The target was a bacterial thioredoxin-dependent peroxiredoxin.

Target sequence: MGSAFVVTTQTHQPIININEEVAVAVQEVAKEIAVGDAAPDFTLKDQDQKDVTLSSFKGKKNVVLAFYPLDWSPVCTGENKCLTDDFPKFDQMNAVVFGISTDSFFSHKAWADSLGLKQQLLADFNREVVKKYGLYFEPLNCGKRATVIVDKNGKVAYVKVQEIKVARDDKDILDALKKLN

Starting minibinder sequence: SEEEKMRIFMKAGRAHARLIRELMRKLREVLEGDSGDSEEEKRKKARKILRQMLQIIADFLRLGAYLFLYP

Folding the sequences together gives this model.
Amino acid sequence: MGSAFVVTTQTHQPIININEEVAVAVQEVAKEIAVGDAAPDFTLKDQDQKDVTLSSFKGKKNVVLAFYPLDWSPVCTGENKCLTDDFPKFDQMNAVVFGISTDSFFSHKAWADSLGLKQQLLADFNREVVKKYGLYFEPLNCGKRATVIVDKNGKVAYVKVQEIKVARDDKDILDALKKLN
Amino acid sequence: SEEEKMRIFMKAGRAHARLIRELMRKLREVLEGDSGDSEEEKRKKARKILRQMLQIIADFLRLGAYLFLYP
Repeated sequence: MGSAFVVTTQTHQPIININEEVAVAVQEVAKEIAVGDAAPDFTLKDQDQKDVTLSSFKGKKNVVLAFYPLDWSPVCTGENKCLTDDFPKFDQMNAVVFGISTDSFFSHKAWADSLGLKQQLLADFNREVVKKYGLYFEPLNCGKRATVIVDKNGKVAYVKVQEIKVARDDKDILDALKKLN
Repeated sequence: SEEEKMRIFMKAGRAHARLIRELMRKLREVLEGDSGDSEEEKRKKARKILRQMLQIIADFLRLGAYLFLYP
């Protein structure tokens, strides 16, 4: 049991470096998204398996990205019901609201149907978008609770990151949208 | 309440189980289908499906950890 194996560099390496290209991308610390950044583009499926591409809203609508940790949890349930209740207000402000979690689109569909949700829920199943936005929550392998508003120019106009058990307040979103119009 | 948490967990469990069953059907099709794939191609496709199953199971267990174990 001597010191025959020196593992100084390997004791600090993430277990996730299976492919060199993938391992390098995963090991890079993604900077948390900030106001003024160009919003990283993405295409994700909603709960009805329809593709939603962020850049398709450039020049058309402000986009509210409501990142949340998990379907089915009590906090996320309450938040998404509130977003549904406020859905006409977002529409009146020429904004579209998406919930985003790392759950599958199947989970999104069952959950959305059970609650009567009106907003589209986007499936970041591979954690690619949460990582690109610097919103990955490693302890639960999910997204942080965060609100990101992307303006009509594709730029981040608002960011609020919260503890995962602290519910977001739609008033903050509506106030931020008023400033953009 | 603990009873509400269990109801939520069981409802989510049925949804995740349905997705796993759909992936099992797809796995059978890959392994038993007449697609002209080589054995290596079949193995690669099967590995991808199994990885997806593992991730779905992990997501369901993560919900359990959140509901019952995370303060």

All structures and changes in binding described here were predicted computationally, not measured in the laboratory.

## Design 1

Ile8Arg/Pro71Tyr was predicted to leave binding essentially unchanged. Binder Ile8 had touched target Trp72 and Pro74, whereas arginine kept only Pro74. Tyr71 lay against target Val75 and Lys165 but lacked proline's backbone hydrogen bond to that lysine, which also lost contact with binder Tyr66. Gains and losses may have cancelled, and the starting design remained the incumbent.

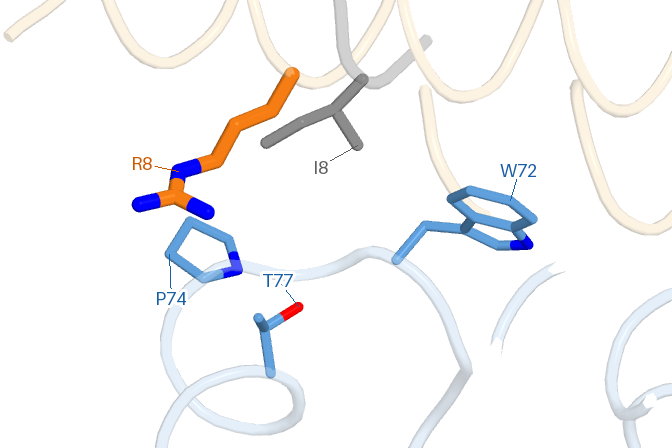
Ile8Arg, with the old side chain in gray, the new one in orange, and target Trp72, Pro74 and Thr77 in blue. Each close-up shows one of several predicted models, with close polar atoms joined by dashes; a bond that most other predictions lack is treated as absent in the text.

## Design 2

Ala12Tyr/Asp59Glu was predicted to diminish binding and was discarded. In the incumbent, Ala12 sat against target Trp72, and Asp59 formed a salt bridge with target Arg127. The variant could not be placed reliably, so crowding by tyrosine and misalignment of the longer acid remained conjectures.

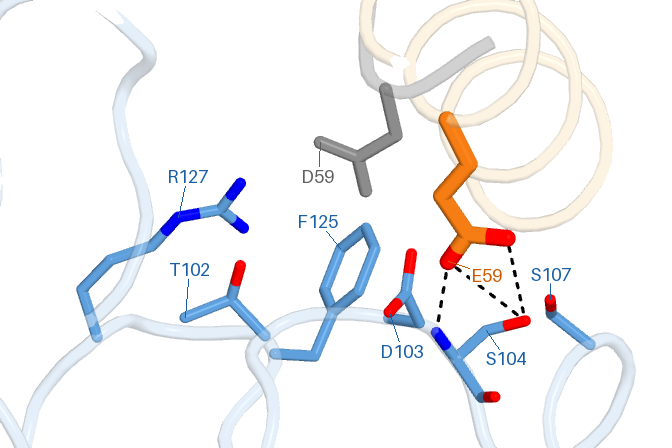
Asp59Glu among target residues including Asp103, Ser104 and Arg127.

## Design 3

Ala15Met/Arg18Tyr/Gln55Arg was predicted to diminish binding, leaving the incumbent in place. Binder Ala15 had contacted target Trp72 and Gln55 had contacted target Phe125, while Arg18 had no consistent partner. No dependable binding geometry emerged. Methionine may have been too large, or the new arginine may have been repelled by target Arg127.

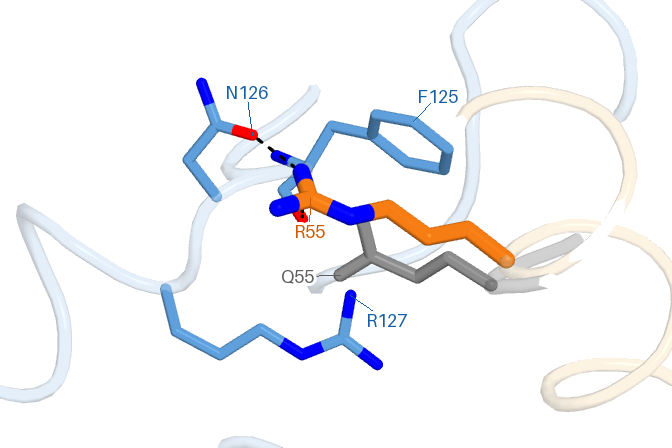
Gln55Arg with target Phe125, Asn126 and Arg127.

## Design 4

The combination Ala12Gly/Asp59Tyr/Tyr66Trp was predicted to diminish binding and was dropped. Its position on the target was uncertain. Glycine removed the methyl group that had met target Trp72, and Tyr59 could not reproduce the salt bridge to target Arg127. Tryptophan may also have fitted poorly where binder Tyr66 had touched target Leu70, Ser73, Ile164 and Lys165.

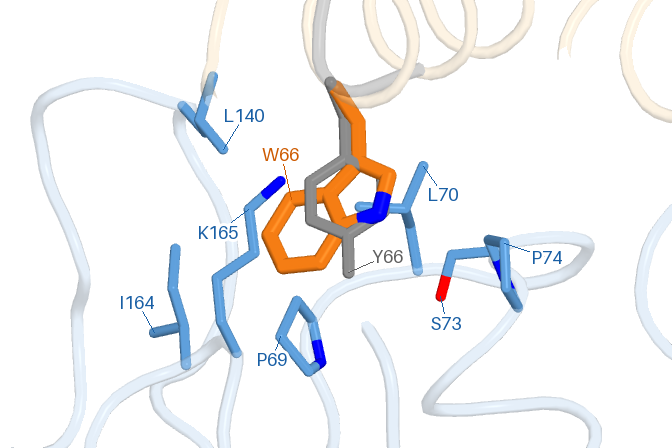
Tyr66Trp beside target residues including Leu70, Ser73, Ile164 and Lys165.

## Design 5

His16Phe/Leu19Val was predicted to boost binding greatly and became the incumbent. In the binder's first helix, His16 had only grazed target Trp72 and Ser107, whereas phenylalanine packed against both. The smaller Val19 preserved leucine's contact with target Phe106. A nonpolar ring beside the target's indole plausibly improved burial, although neither substitution was tested alone.

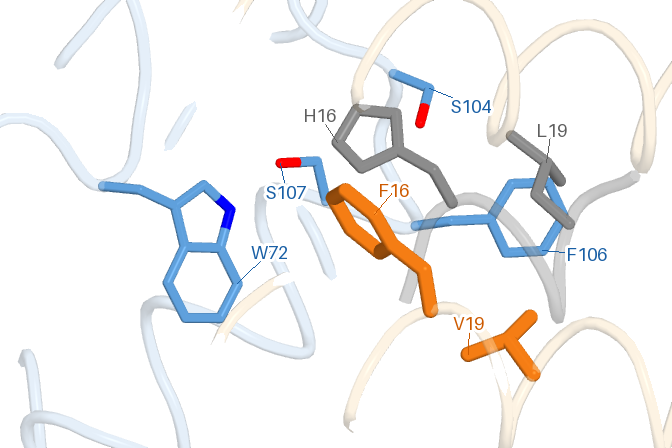
His16Phe/Leu19Val with target Trp72, Ser104, Phe106 and Ser107.

## Design 6

Phe16His/Gln52Met was predicted to diminish binding sharply and was not retained. The restored histidine touched target Trp72 but lost Ser107, while Met52, in the second helix, contacted target Phe106 as glutamine had. This was consistent with a preference for phenylalanine at binder position 16, though methionine could have contributed.

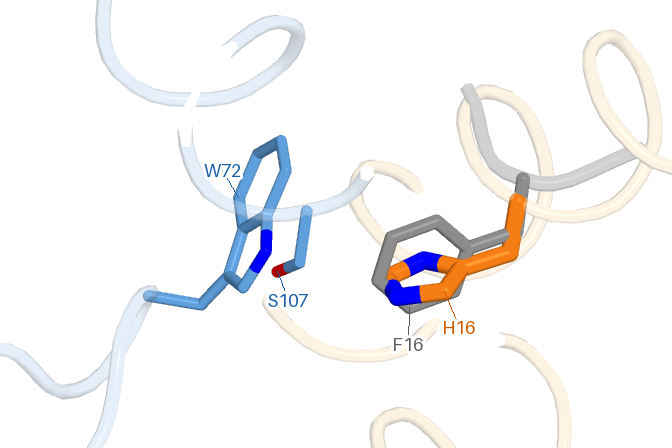
Phe16His next to target Trp72 and Ser107.

## Design 7

Ile8Lys/Arg62Trp/Tyr66Glu was predicted to diminish binding severely, and the incumbent stood. The incumbent's Arg62, despite lying near the like charge of target Arg127, formed a salt bridge with target Asp103 and hydrogen bonds to Thr102 and the Pro69 backbone. Tryptophan was unlikely to replace that network. Charges also appeared where binder Ile8 had met target Trp72 and Pro74, and where Tyr66 had met target Leu70, Ser73, Leu140 and Lys165. Without a reliable model of the complex, these explanations stayed tentative.

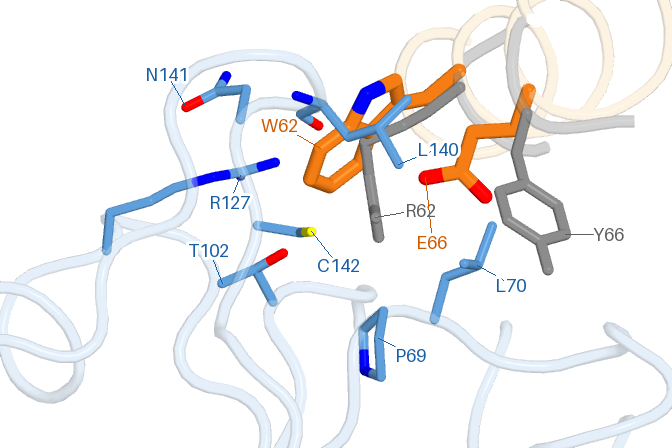
Arg62Trp/Tyr66Glu, superimposed on the earlier design's pose, with target residues including Pro69, Leu70, Thr102 and Arg127.

## Design 8

Phe16Tyr/Arg62Val was predicted to diminish binding greatly and was set aside. Tyr16 kept target Ser107 but lost Trp72. Val62 made none of arginine's polar interactions and merely brushed target Leu140. Valine was probably too short and nonpolar for this site, but the added hydroxyl at binder position 16 may also have been costly.

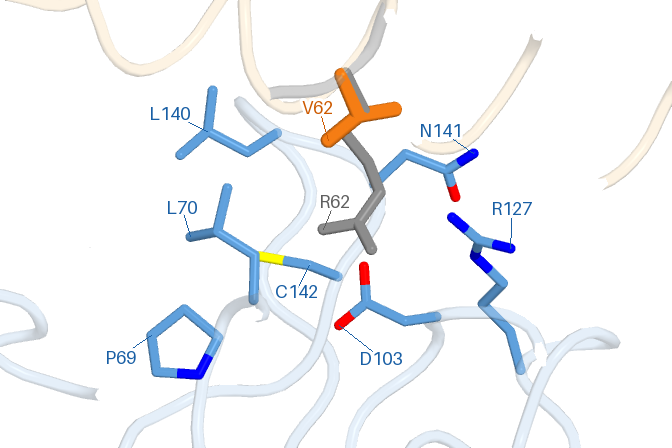
Arg62Val among target residues including Pro69, Asp103, Arg127 and Leu140.

## Design 9

The pair Ile8Thr/Ile56Leu was predicted to diminish binding sharply, so both isoleucines stayed. The smaller, more polar Thr8 reached target Trp72 but no longer Pro74. Leu56 contacted target Phe106, as Ile56 did in the incumbent. These modest contact changes did not fully explain so large an effect.

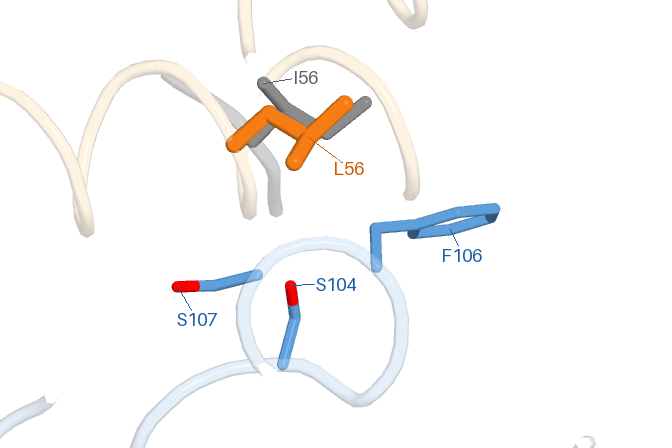
Ile56Leu with target Ser104, Phe106 and Ser107.

## Design 10

Lys11Phe/Ala12Met was predicted to diminish binding severely and was discarded. Both original binder residues had rested against target Trp72, and the variant had no well-defined placement. Together with Design 2, this suggested little room for a large side chain at position 12, although Phe11 could have shared responsibility.

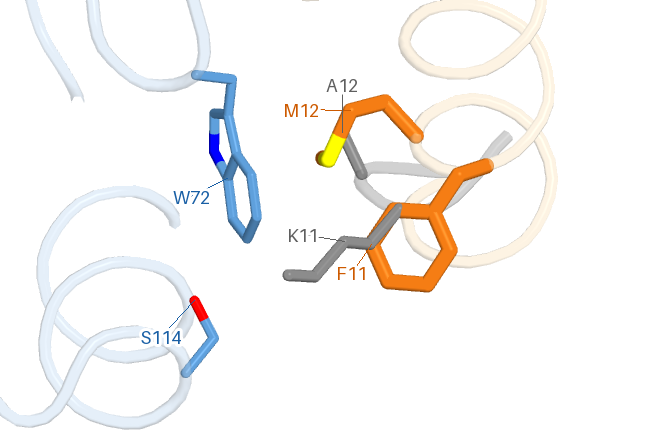
Lys11Phe/Ala12Met beside target Trp72 and Ser114.

## Design 11

Lys11Trp/Tyr70Phe was predicted to boost binding, and both substitutions were carried forward. Binder Lys11 had contacted only target Trp72, whereas tryptophan also reached Trp111, Ser114 and Leu115 on a target helix. In the binder's terminal loop, Phe70 kept tyrosine's contacts with target Phe137, Leu140 and Lys165 but lost Ile164. The indole's wider coverage of a largely hydrophobic patch seemed the likelier source of the gain, though it was not isolated.

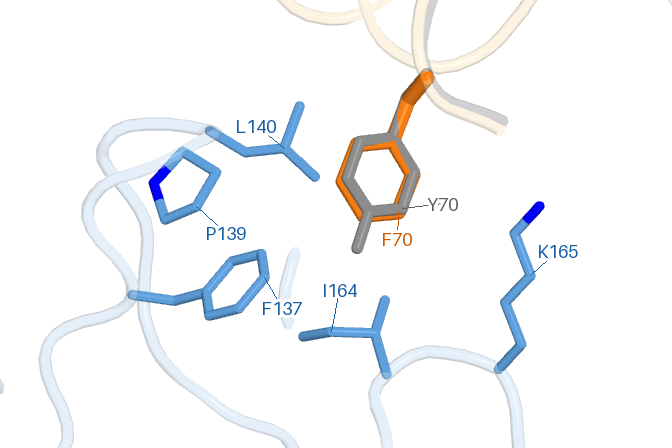
Tyr70Phe with target Phe137, Pro139, Leu140, Ile164 and Lys165.

## Design 12

Trp11Lys/Phe16His/Val19Pro was predicted to diminish binding greatly relative to the new incumbent, which was kept. Lys11 only skimmed target Trp72 and Ser114, and His16 lost target Ser107. Pro19 still touched target Phe106 but, lacking a backbone amide hydrogen, may have distorted the first helix. Binder Asp59 also lost its packing with target Ser104 and Ser107, suggesting that the disturbance spread beyond the substituted sites.

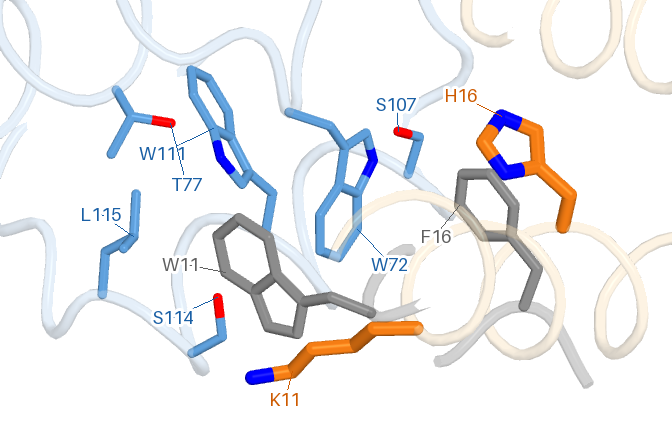
Trp11Lys/Phe16His among target residues including Trp72, Ser107, Trp111 and Leu115.

## Design 13

Gln52Asp/Gln55Met/Leu61Ala was predicted to boost binding, and this design became the incumbent. All three sites lay in the binder's second helix. Met55 retained target Phe125 and added Ser104, Asp52 kept glutamine's contact with target Phe106, and position 61 had no persistent partner before or after. Flexible, nonpolar methionine may have suited the Phe125 ring better than an amide, but the three contributions could not be separated.

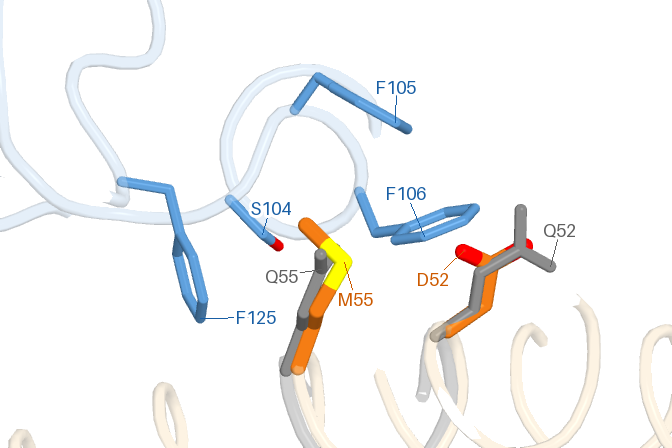
Gln52Asp/Gln55Met with target Ser104, Phe105, Phe106 and Phe125.

## Design 14

Trp11Val/Tyr66Leu was predicted to diminish binding and was not adopted. The incumbent's Trp11 covered target Trp72, Trp111 and Leu115, whereas valine scarcely reached Trp72. Leu66 held target Leu70 but gave up Ser73 and Leu140, and binder Asp59 no longer packed against target Asp103. Hydrophobicity alone appeared insufficient to replace the reach of the two aromatic side chains.

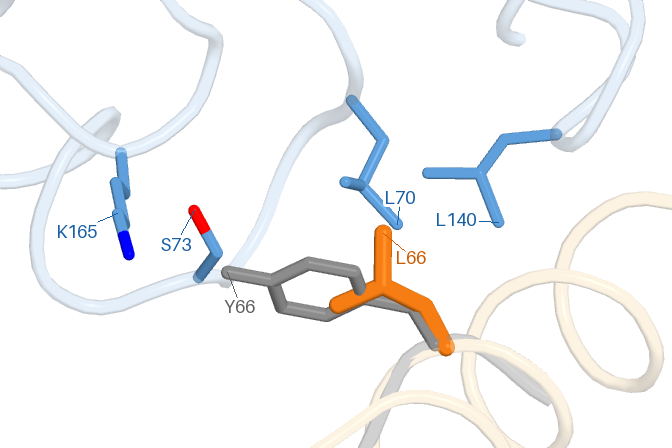
Tyr66Leu beside target Leu70, Ser73, Leu140 and Lys165.

## Design 15

The combination Asp52Gln/Tyr66Met/Phe70Pro was predicted to diminish binding, leaving the incumbent unchanged. Gln52 still met target Phe106, and Met66 kept target Leu70 and Leu140 but not Ser73. Pro70 lost phenylalanine's contacts with target Phe137, Leu140 and Lys165, and binder Asp59 again lost its packing with target Asp103. Reduced burial near the binder's C terminus was a plausible cause.

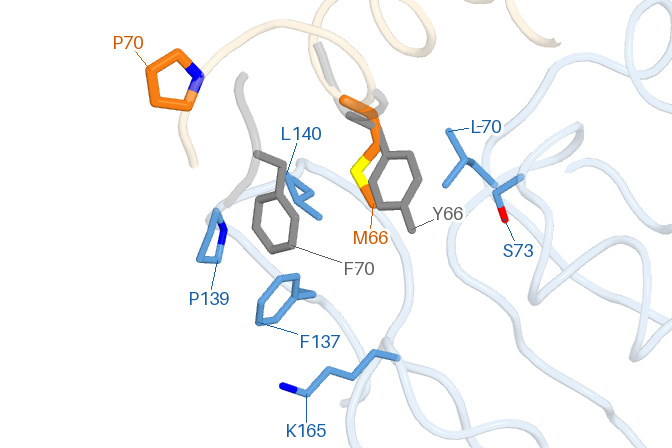
Tyr66Met/Phe70Pro with target residues including Leu70, Ser73, Phe137 and Leu140.

## Design 16

Ala12Trp/Met55His/Tyr66Glu was predicted to diminish binding severely and was dropped. No trustworthy arrangement of the complex was obtained. Judging from the incumbent, tryptophan may have crowded target Trp72, histidine may have packed less well against target Ser104 and Phe125, and glutamate would have placed a charge beside target Leu70 and Leu140.

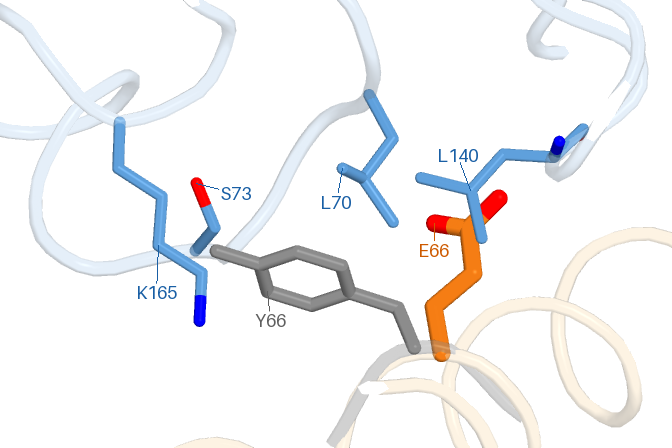
Tyr66Glu, superimposed on the earlier design's pose, with target Leu70, Ser73, Leu140 and Lys165.

## Final design and target preferences

Design 13 was the best overall. Its accumulated substitutions, Lys11Trp/His16Phe/Leu19Val/Gln52Asp/Gln55Met/Leu61Ala/Tyr70Phe, were predicted to boost binding greatly over the starting design, and its interface was modelled with confidence.

Final sequence: SEEEKMRIFMWAGRAFARVIRELMRKLREVLEGDSGDSEEEKRKKARKILRDMLMIIADFARLGAYLFLFP

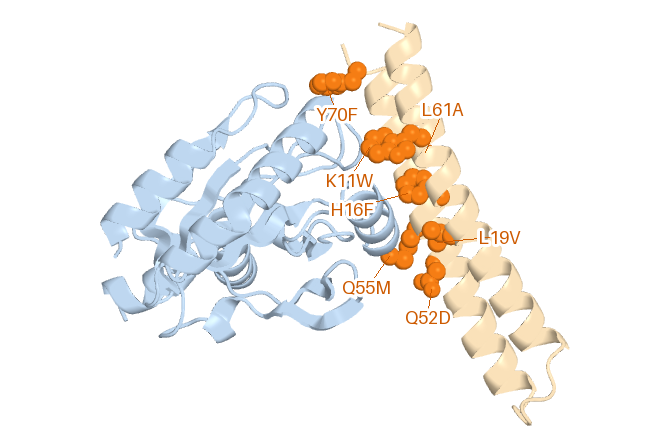
The final complex, with the target in pale blue, the binder in pale orange, and side chains that differ from the start as orange spheres.

The predictions favored a nonpolar surround for target Trp72, built from binder Ile8, Trp11, Phe16 and Leu63, with small alanines at positions 12 and 15. Trp11 extended this surface to target Trp111 and Leu115. Binder Val19, Asp52 and Ile56 covered target Phe106, and Met55 met target Phe125. Aromatic residues were favored at binder positions 66 and 70, together spanning target Leu70, Phe137 and Leu140.

The favored polar contacts came from binder Arg62, which engaged target Pro69, Thr102 and Asp103, and from binder Asp59, which hydrogen-bonded to target Ser104, each despite a nearby like charge. The backbone of binder Pro71 added a hydrogen bond to target Lys165.

Since substitutions were always made in groups, the lessons for single positions were inferences. Within that limit, the predictions argued against replacing binder Ala12, Phe16, Asp59 or Arg62, shrinking the rings at positions 11, 66 and 70, placing an acid at position 66, or introducing proline into the first helix.